Reading a nanobody against the acidic helix of a TfoX/Sxy family protein

The most distinctive feature of this site is a glutamate that several binder residues reach for at once, with an aspartate just before it in the chain. The target is a TfoX/Sxy family protein from Actinomycetota, and the binder is a nanobody, a single antibody domain that makes contact mainly through three loops, CDR1 to CDR3. Every structure here is computed, and every verdict on binding reflects how favorably a structure prediction model rates that variant's interface; nothing has been measured.

Target sequence: MAYDEKLADRVREELGARKNIDEIKMFGGLCFTLNGNMACGVRKDGLLVRVAVDEFEQLLKQPGAHTMDMMAGRTPKGFIVVDGASVSTKPTLKKWVARGVAMAAAMPPKAKGKAKVKKKK
Starting nanobody, the first parent sequence: DVQLQESGGGLVQAGGSLRLSCAASGSISSFYVVGWWRQAPGKEREFVARIFKSGTIRLADSVKGRFTISIDSAENTLALQMNRLKPEDTAVYYCFAAGSNSYWGQGTQVTVSS

Computed backbone of the complex, before any changes:
Amino acid sequence: MAYDEKLADRVREELGARKNIDEIKMFGGLCFTLNGNMACGVRKDGLLVRVAVDEFEQLLKQPGAHTMDMMAGRTPKGFIVVDGASVSTKPTLKKWVARGVAMAAAMPPKAKGKAKVKKKK
Amino acid sequence: DVQLQESGGGLVQAGGSLRLSCAASGSISSFYVVGWWRQAPGKEREFVARIFKSGTIRLADSVKGRFTISIDSAENTLALQMNRLKPEDTAVYYCFAAGSNSYWGQGTQVTVSS
């Protein structure tokens, strides 16, 4: 797995002792979920952040922000990548992490790992 | 920790108006996003309206033109003005505020009768 381990540690510090935070390794990165919903992630190219579609264009104007490139050239409007240099300070990292956490917190909780136990309703 | 308390719910006739208020124990303008969600019996909680710290406002399509969301900085409250209410608007309305941490209110019942 090729991701910025130091940035991942800094994200862990920003998330602190919040309940229901989990880490999931994915191709090329580390994903932080809140109640099973992705809030942010650490990739080789920087910090991946869940954003509101209604804020997408405005947030792209922030320093170091760019679109998340997907297979077949798709650009999801629910995520932004911020280069590592643009989140090098604690206040800038905190601001971006908080945006992702806030969006995940508004989502319905997801069941974690359905293969073992399935909760009724 | 911040506590959110909704008020202003109640019974109202179809076509009427109601104003919900959400008081916060901390500064409401400091959150990245604040808003209203609702839950009708037997349905999942659904988005109604939100304001971002940037000033961006979004309303659900089902309430556009009828509902207005605003922040009263002097009272430190989030408001939802609901006009031309329909029976379909009957639900428990929840205040939501989030930034580094997230908070939900206890909810206030809105019932719209014919």

Residues are numbered sequentially along each chain. The glutamate is target E55, and its neighbor is target D54. In the starting complex, binder Y32, S54 and T56 hydrogen-bond to E55, while binder R50 and R58 form salt bridges with D54. Binder F52 lies against both acids as well as target A52 and M103. Elsewhere the surface is mostly small and apolar: binder V33 meets target M103, W37 meets A106, F96 meets A105 and A106, and A98 meets A102. Binder S100 hydrogen-bonds to target R18 through its backbone. Each variant below is compared with the parent sequence, the best design up to that point.

The first variant is G99R, in CDR3. Binder G99 has no side chain and only grazes target A98, V101 and A102. Predicted binding change for G99R: a large decrease. The model finds no placement it trusts, so no new contacts can be read. A likely reason is size, since arginine puts a long, charged chain where there was none. The parent sequence stays as it was.

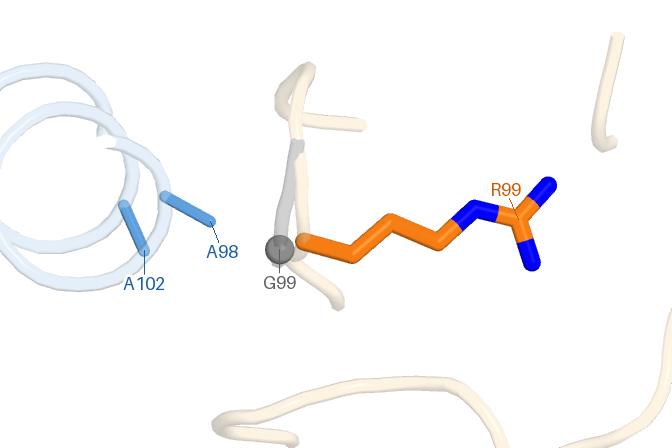
Binder G99R, with the old residue in gray, the new arginine in orange, and target A98 and A102 in blue. These views use one predicted model apiece and draw its polar contacts as dashes; a bond that most other predictions lack is treated as absent in the text.

Next comes N101W, also in CDR3, where binder N101 makes only slight contact with target R18. According to the structural model, N101W leaves binding to the target essentially unaffected. The tryptophan now lies against R18, a plausible partner for a flat aromatic ring, yet this added contact brings no predicted gain. The change is not carried forward.

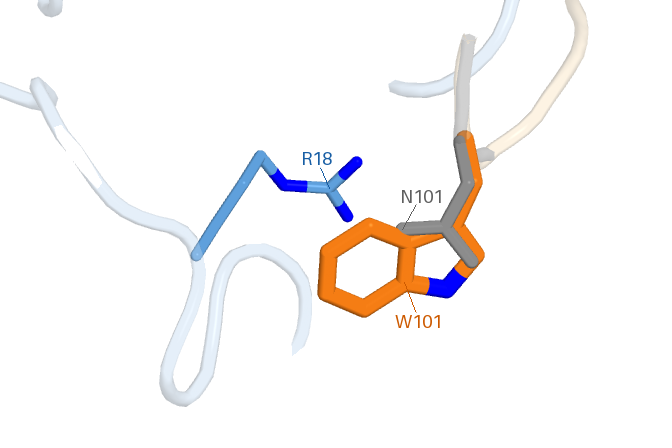
Binder N101W beside target R18.

The third variant is Y32W, in CDR1. Binder Y32 hydrogen-bonds to target E55 and rests against target R99 and M103. For the Y32W variant, predicted affinity for the target falls far below that of the parent sequence. No reliable pose emerges. Tryptophan is aromatic too, but it is bulkier and lacks tyrosine's hydroxyl, and either difference could matter. Y32 is kept.

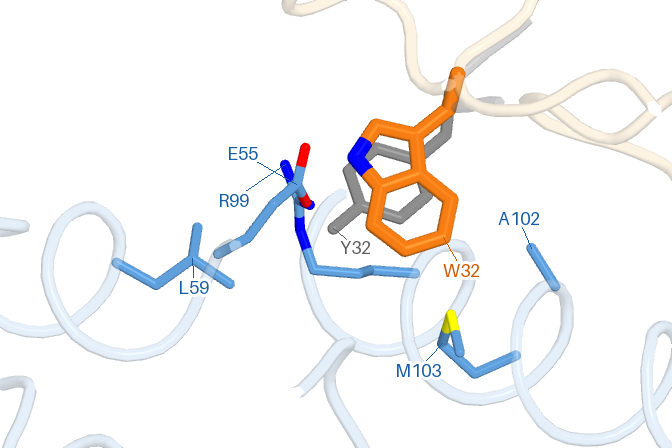
Binder Y32W, with target E55, L59, R99, A102 and M103.

Y32F makes a smaller change at the same place. Phenylalanine keeps the ring of Y32, which touches target R99 and M103, but removes the hydroxyl, and with it the means to hydrogen-bond to E55. Modeling suggests that, upon Y32F, the binder loses much of its affinity for the target. Again the model cannot place the variant with confidence. The missing polar group is the probable cause, because little else differs. The parent sequence is unchanged.

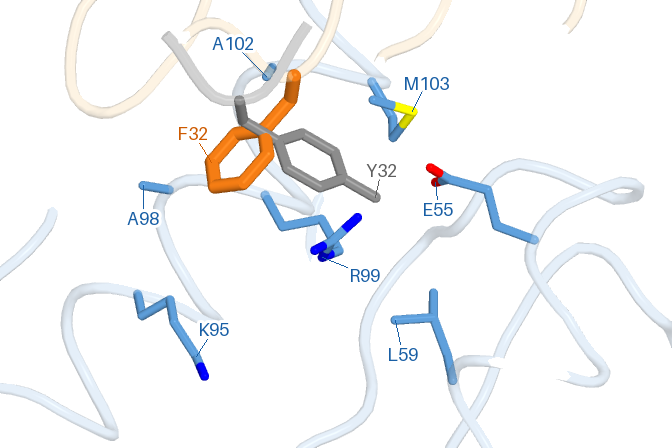
Binder Y32F, with target E55, L59, K95, A98, R99, A102 and M103.

A98M returns to CDR3, where the small side chain of binder A98 sits against target A102. Predicted binding change for A98M: a large decrease. The predicted complex is too uncertain to show what methionine touches. Methionine is apolar like alanine but much longer, so lack of room is a reasonable inference. A98 remains.

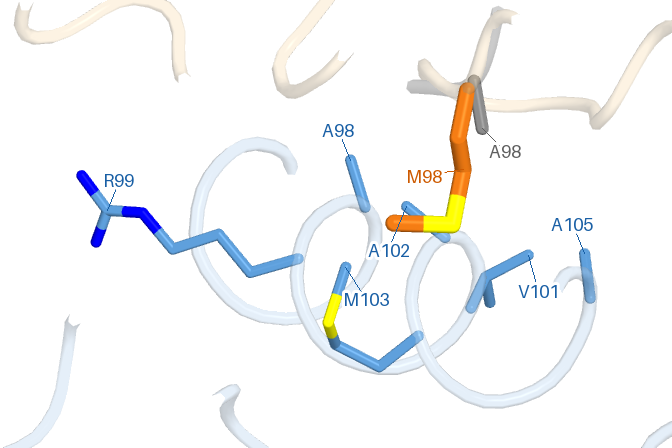
Binder A98M, with target A98, R99, V101, A102, M103 and A105.

F52D falls in CDR2. Binder F52 covers a broad patch: target A52, D54, E55 and M103. According to the structural model, F52D greatly decreases binding to the target. No dependable arrangement is found. Aspartate gives up the apolar bulk and brings a negative charge toward two acids, which probably repel it. F52 stays.

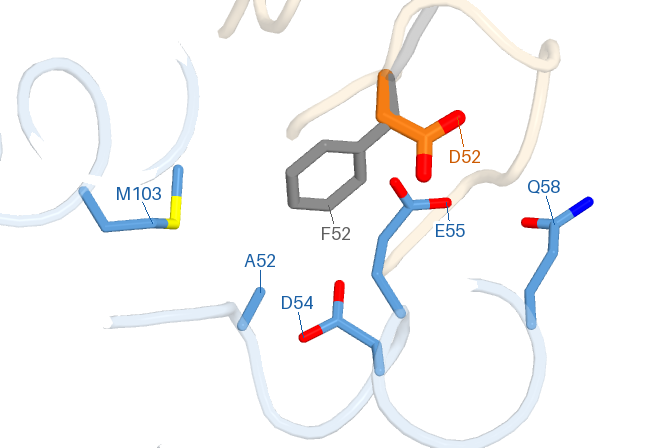
Binder F52D, with target A52, D54, E55, Q58 and M103.

S54M is also in CDR2, where binder S54 hydrogen-bonds to target E55 and Q58. For the S54M variant, predicted affinity for the target drops far below the parent sequence. The interface is no longer resolved with any confidence. Methionine's side chain cannot replace serine's hydrogen bonds, which likely explains much of the loss, though its greater size may contribute. S54 is retained.

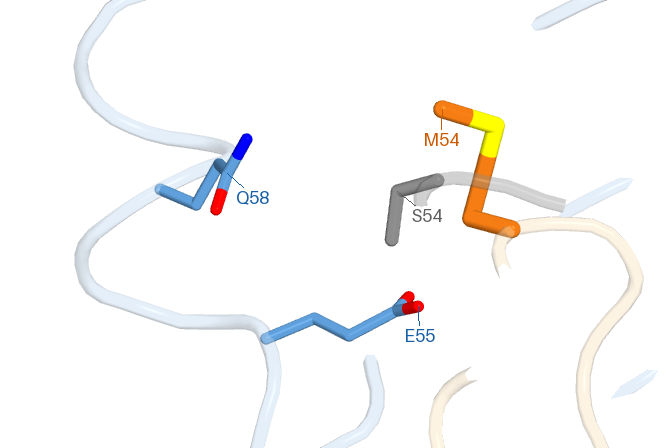
Binder S54M, with target E55 and Q58.

G99V revisits the CDR3 glycine that skims target A98, V101 and A102, this time with a compact, uncharged side chain. Modeling suggests that, upon G99V, the binder loses much of its affinity for the target. The model offers no trustworthy pose. Since valine carries no charge, charge cannot be the whole story at this position; perhaps any side chain here is unwelcome. G99 stays.

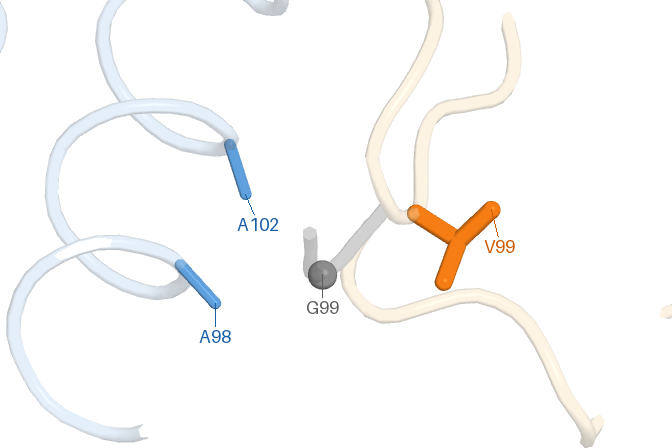
Binder G99V, with target A98 and A102.

F96S changes a CDR3 residue whose ring covers target A105 and A106. Predicted binding change for F96S: a large decrease. No credible placement results. Serine is small and polar, so it probably leaves these two alanines without their apolar cover. F96 is kept.

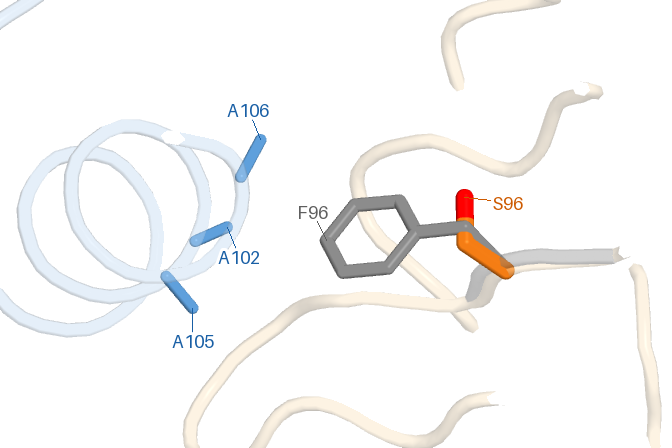
Binder F96S, with target A102, A105 and A106.

The next variant joins two changes, V33T in CDR1 and S100G in CDR3. Binder V33 lies against target M103, and binder S100 uses its backbone to hydrogen-bond to target R18. According to the structural model, V33T with S100G greatly decreases binding to the target. Neither new residue can be placed with confidence. Threonine is more polar than valine beside M103, and glycine makes the chain more flexible, but the pair was tried only together, so the fault cannot be assigned. Neither change is kept.

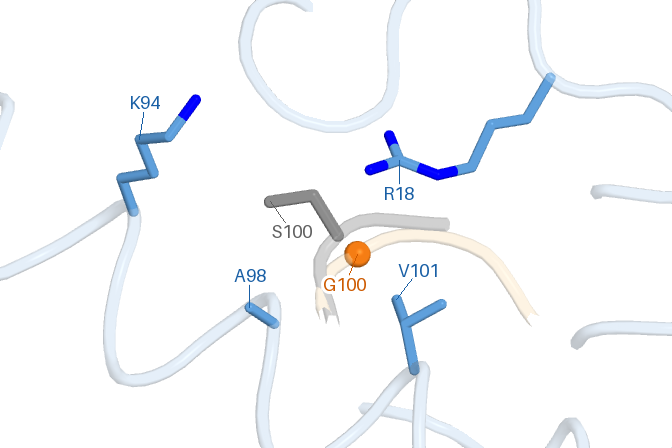
Binder S100G, one of the two changes, with target R18, K94, A98 and V101.

Y32L puts an apolar, non-aromatic side chain in place of the CDR1 tyrosine that bonds to target E55 and touches R99 and M103. For the Y32L variant, predicted affinity for the target falls far below the parent sequence. The model cannot settle the complex. Leucine has neither the ring nor the hydroxyl, and losing both is the likely problem. Y32 remains.

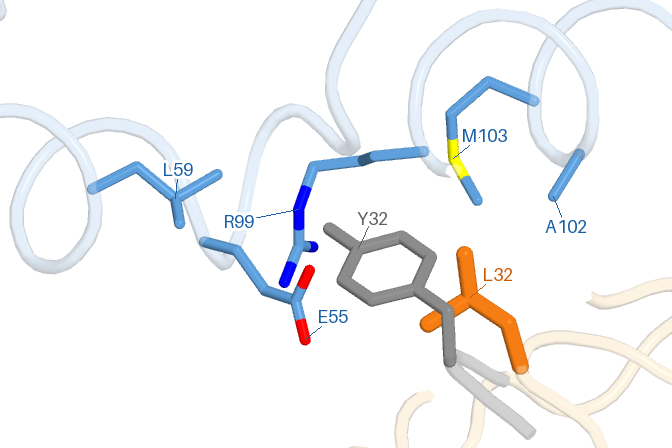
Binder Y32L, with target E55, L59, R99, A102 and M103.

K53S swaps a long, positively charged CDR2 side chain for a short, neutral one. Binder K53 has no lasting contact with the target. Modeling suggests that, upon K53S, the binder gains affinity for the target. The serine makes no lasting contact either, so the contacts do not explain the improvement. S53 is carried forward into the new parent sequence.

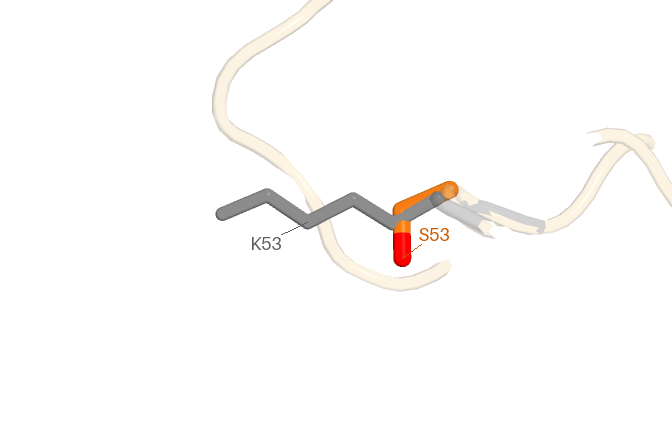
Binder K53S, with no target residue close enough to be drawn.

Two CDR2 changes now arrive together, F52L and T56I. Binder F52 touches target A52, D54, E55 and M103, while T56 lies against D54 and hydrogen-bonds to Q58. Predicted binding change for F52L with T56I: an increase. L52 now touches only E55, and I56 rests against D54 and E55. Binder R58 loses its packing against D54. The contacts shrink in places, so they do not clearly account for the gain; a better apolar fit is possible, and the credit cannot be divided. Both changes join the parent sequence.

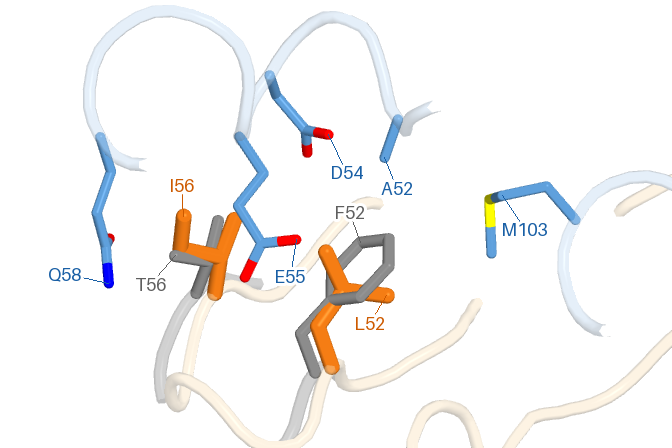
Binder F52L and T56I, with target A52, D54, E55, Q58 and M103.

Y32K brings a positive charge to the CDR1 position. In the current parent sequence, Y32 hydrogen-bonds to target E55 and lies against E55, R99, A102 and M103. According to the structural model, Y32K greatly decreases binding to the target. K32 does form a salt bridge with E55 and touches A102, but its contacts with R99 and M103 are gone. The whole pose shifts: binder W37 reaches target P108, R58 forms a salt bridge with D54, and F96 leaves A105. Satisfying the acid's charge seems not to make up for the lost aromatic ring. Y32 stays.

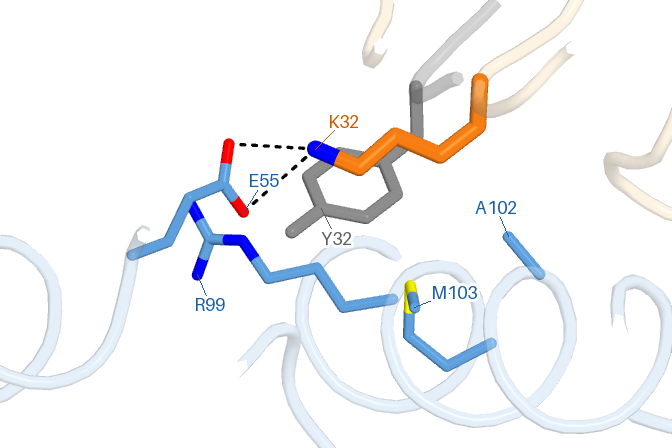
Binder Y32K, with target E55, R99, A102 and M103.

Y32E is paired with A98W. The tyrosine has the contacts just described, and binder A98 sits against target A102. For the variant with Y32E and A98W, predicted affinity for the target falls far below the parent sequence. No firm pose is available for either residue. Glutamate would face another acid at E55, and tryptophan is far larger than alanine; either could do harm, and this variant does not separate them. Both original residues remain.

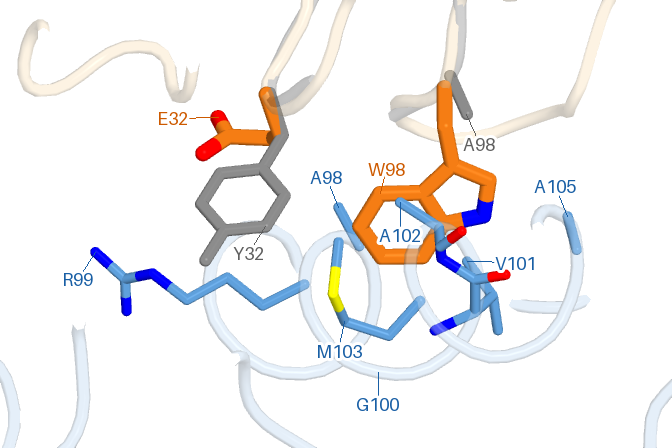
Binder Y32E and A98W, with target A98, R99, G100, V101, A102, M103 and A105.

The last variant is S100I, in CDR3, where the backbone of binder S100 hydrogen-bonds to target R18. Modeling suggests that, upon S100I, the binder gains affinity for the target. The backbone bond persists, and the isoleucine side chain now lies against target K94, V97 and A98. Added apolar contact is the likely reason. I100 is carried forward.

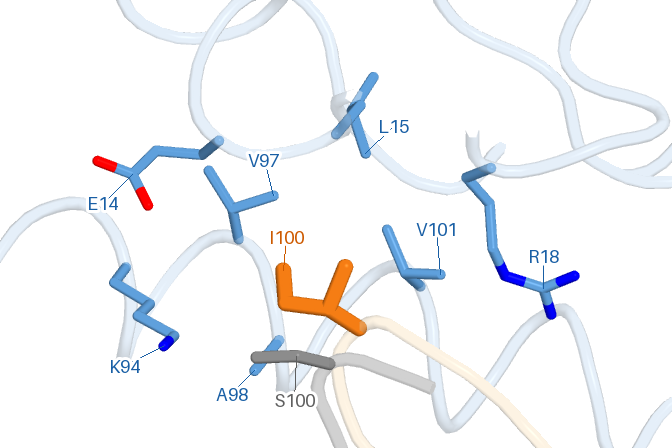
Binder S100I, with target E14, L15, R18, K94, V97, A98 and V101.

The overall best design therefore carries K53S, F52L, T56I and S100I, and its predicted binding is far better than that of the starting nanobody. The model is confident in this interface, though whether the protein binds in reality is unknown.

Final nanobody: DVQLQESGGGLVQAGGSLRLSCAASGSISSFYVVGWWRQAPGKEREFVARILSSGIIRLADSVKGRFTISIDSAENTLALQMNRLKPEDTAVYYCFAAGINSYWGQGTQVTVSS

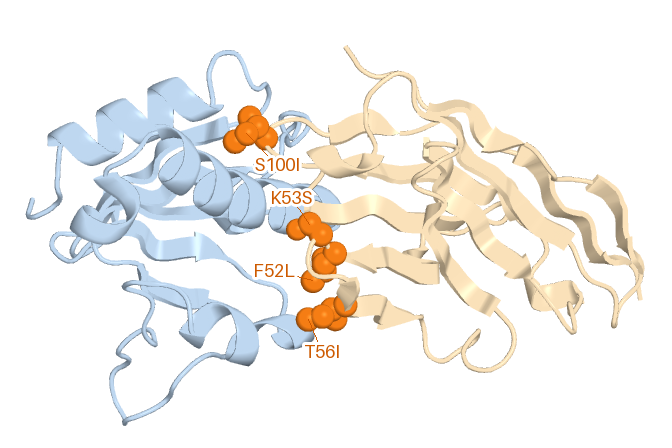
The whole final complex, with the target in pale blue, the binder in pale orange, and the side chains that differ from the start shown as orange spheres.

What does this target want from a binder? Around E55, the predictions favor a tyrosine at binder position 32. Tryptophan, phenylalanine, leucine and lysine each fail there alone, and glutamate fails alongside A98W, which suggests that the ring and the hydroxyl are needed together. Serine at position 54 suits the same acid through a hydrogen bond, and methionine does not replace it. R50 keeps its salt bridge with D54 in the final design, although it was never varied.

At CDR2 positions 52 and 56, leucine and isoleucine are favored as a pair, while an acid at 52 is best avoided. Serine is preferred to lysine at 53, for reasons the contacts leave open.

Along the alanine-rich stretch, the predictions favor a large aromatic residue at 96 and a small one at 98, where methionine fails alone. Position 99 should stay glycine, as both a large charged side chain and a modest apolar one fare badly. Position 100 rewards an apolar side chain that reaches K94, V97 and A98 while the backbone holds R18; glycine there was tested only with V33T, so its own effect is unknown. Position 101 tolerates tryptophan without benefit, a reminder that an extra contact is not always a predicted gain.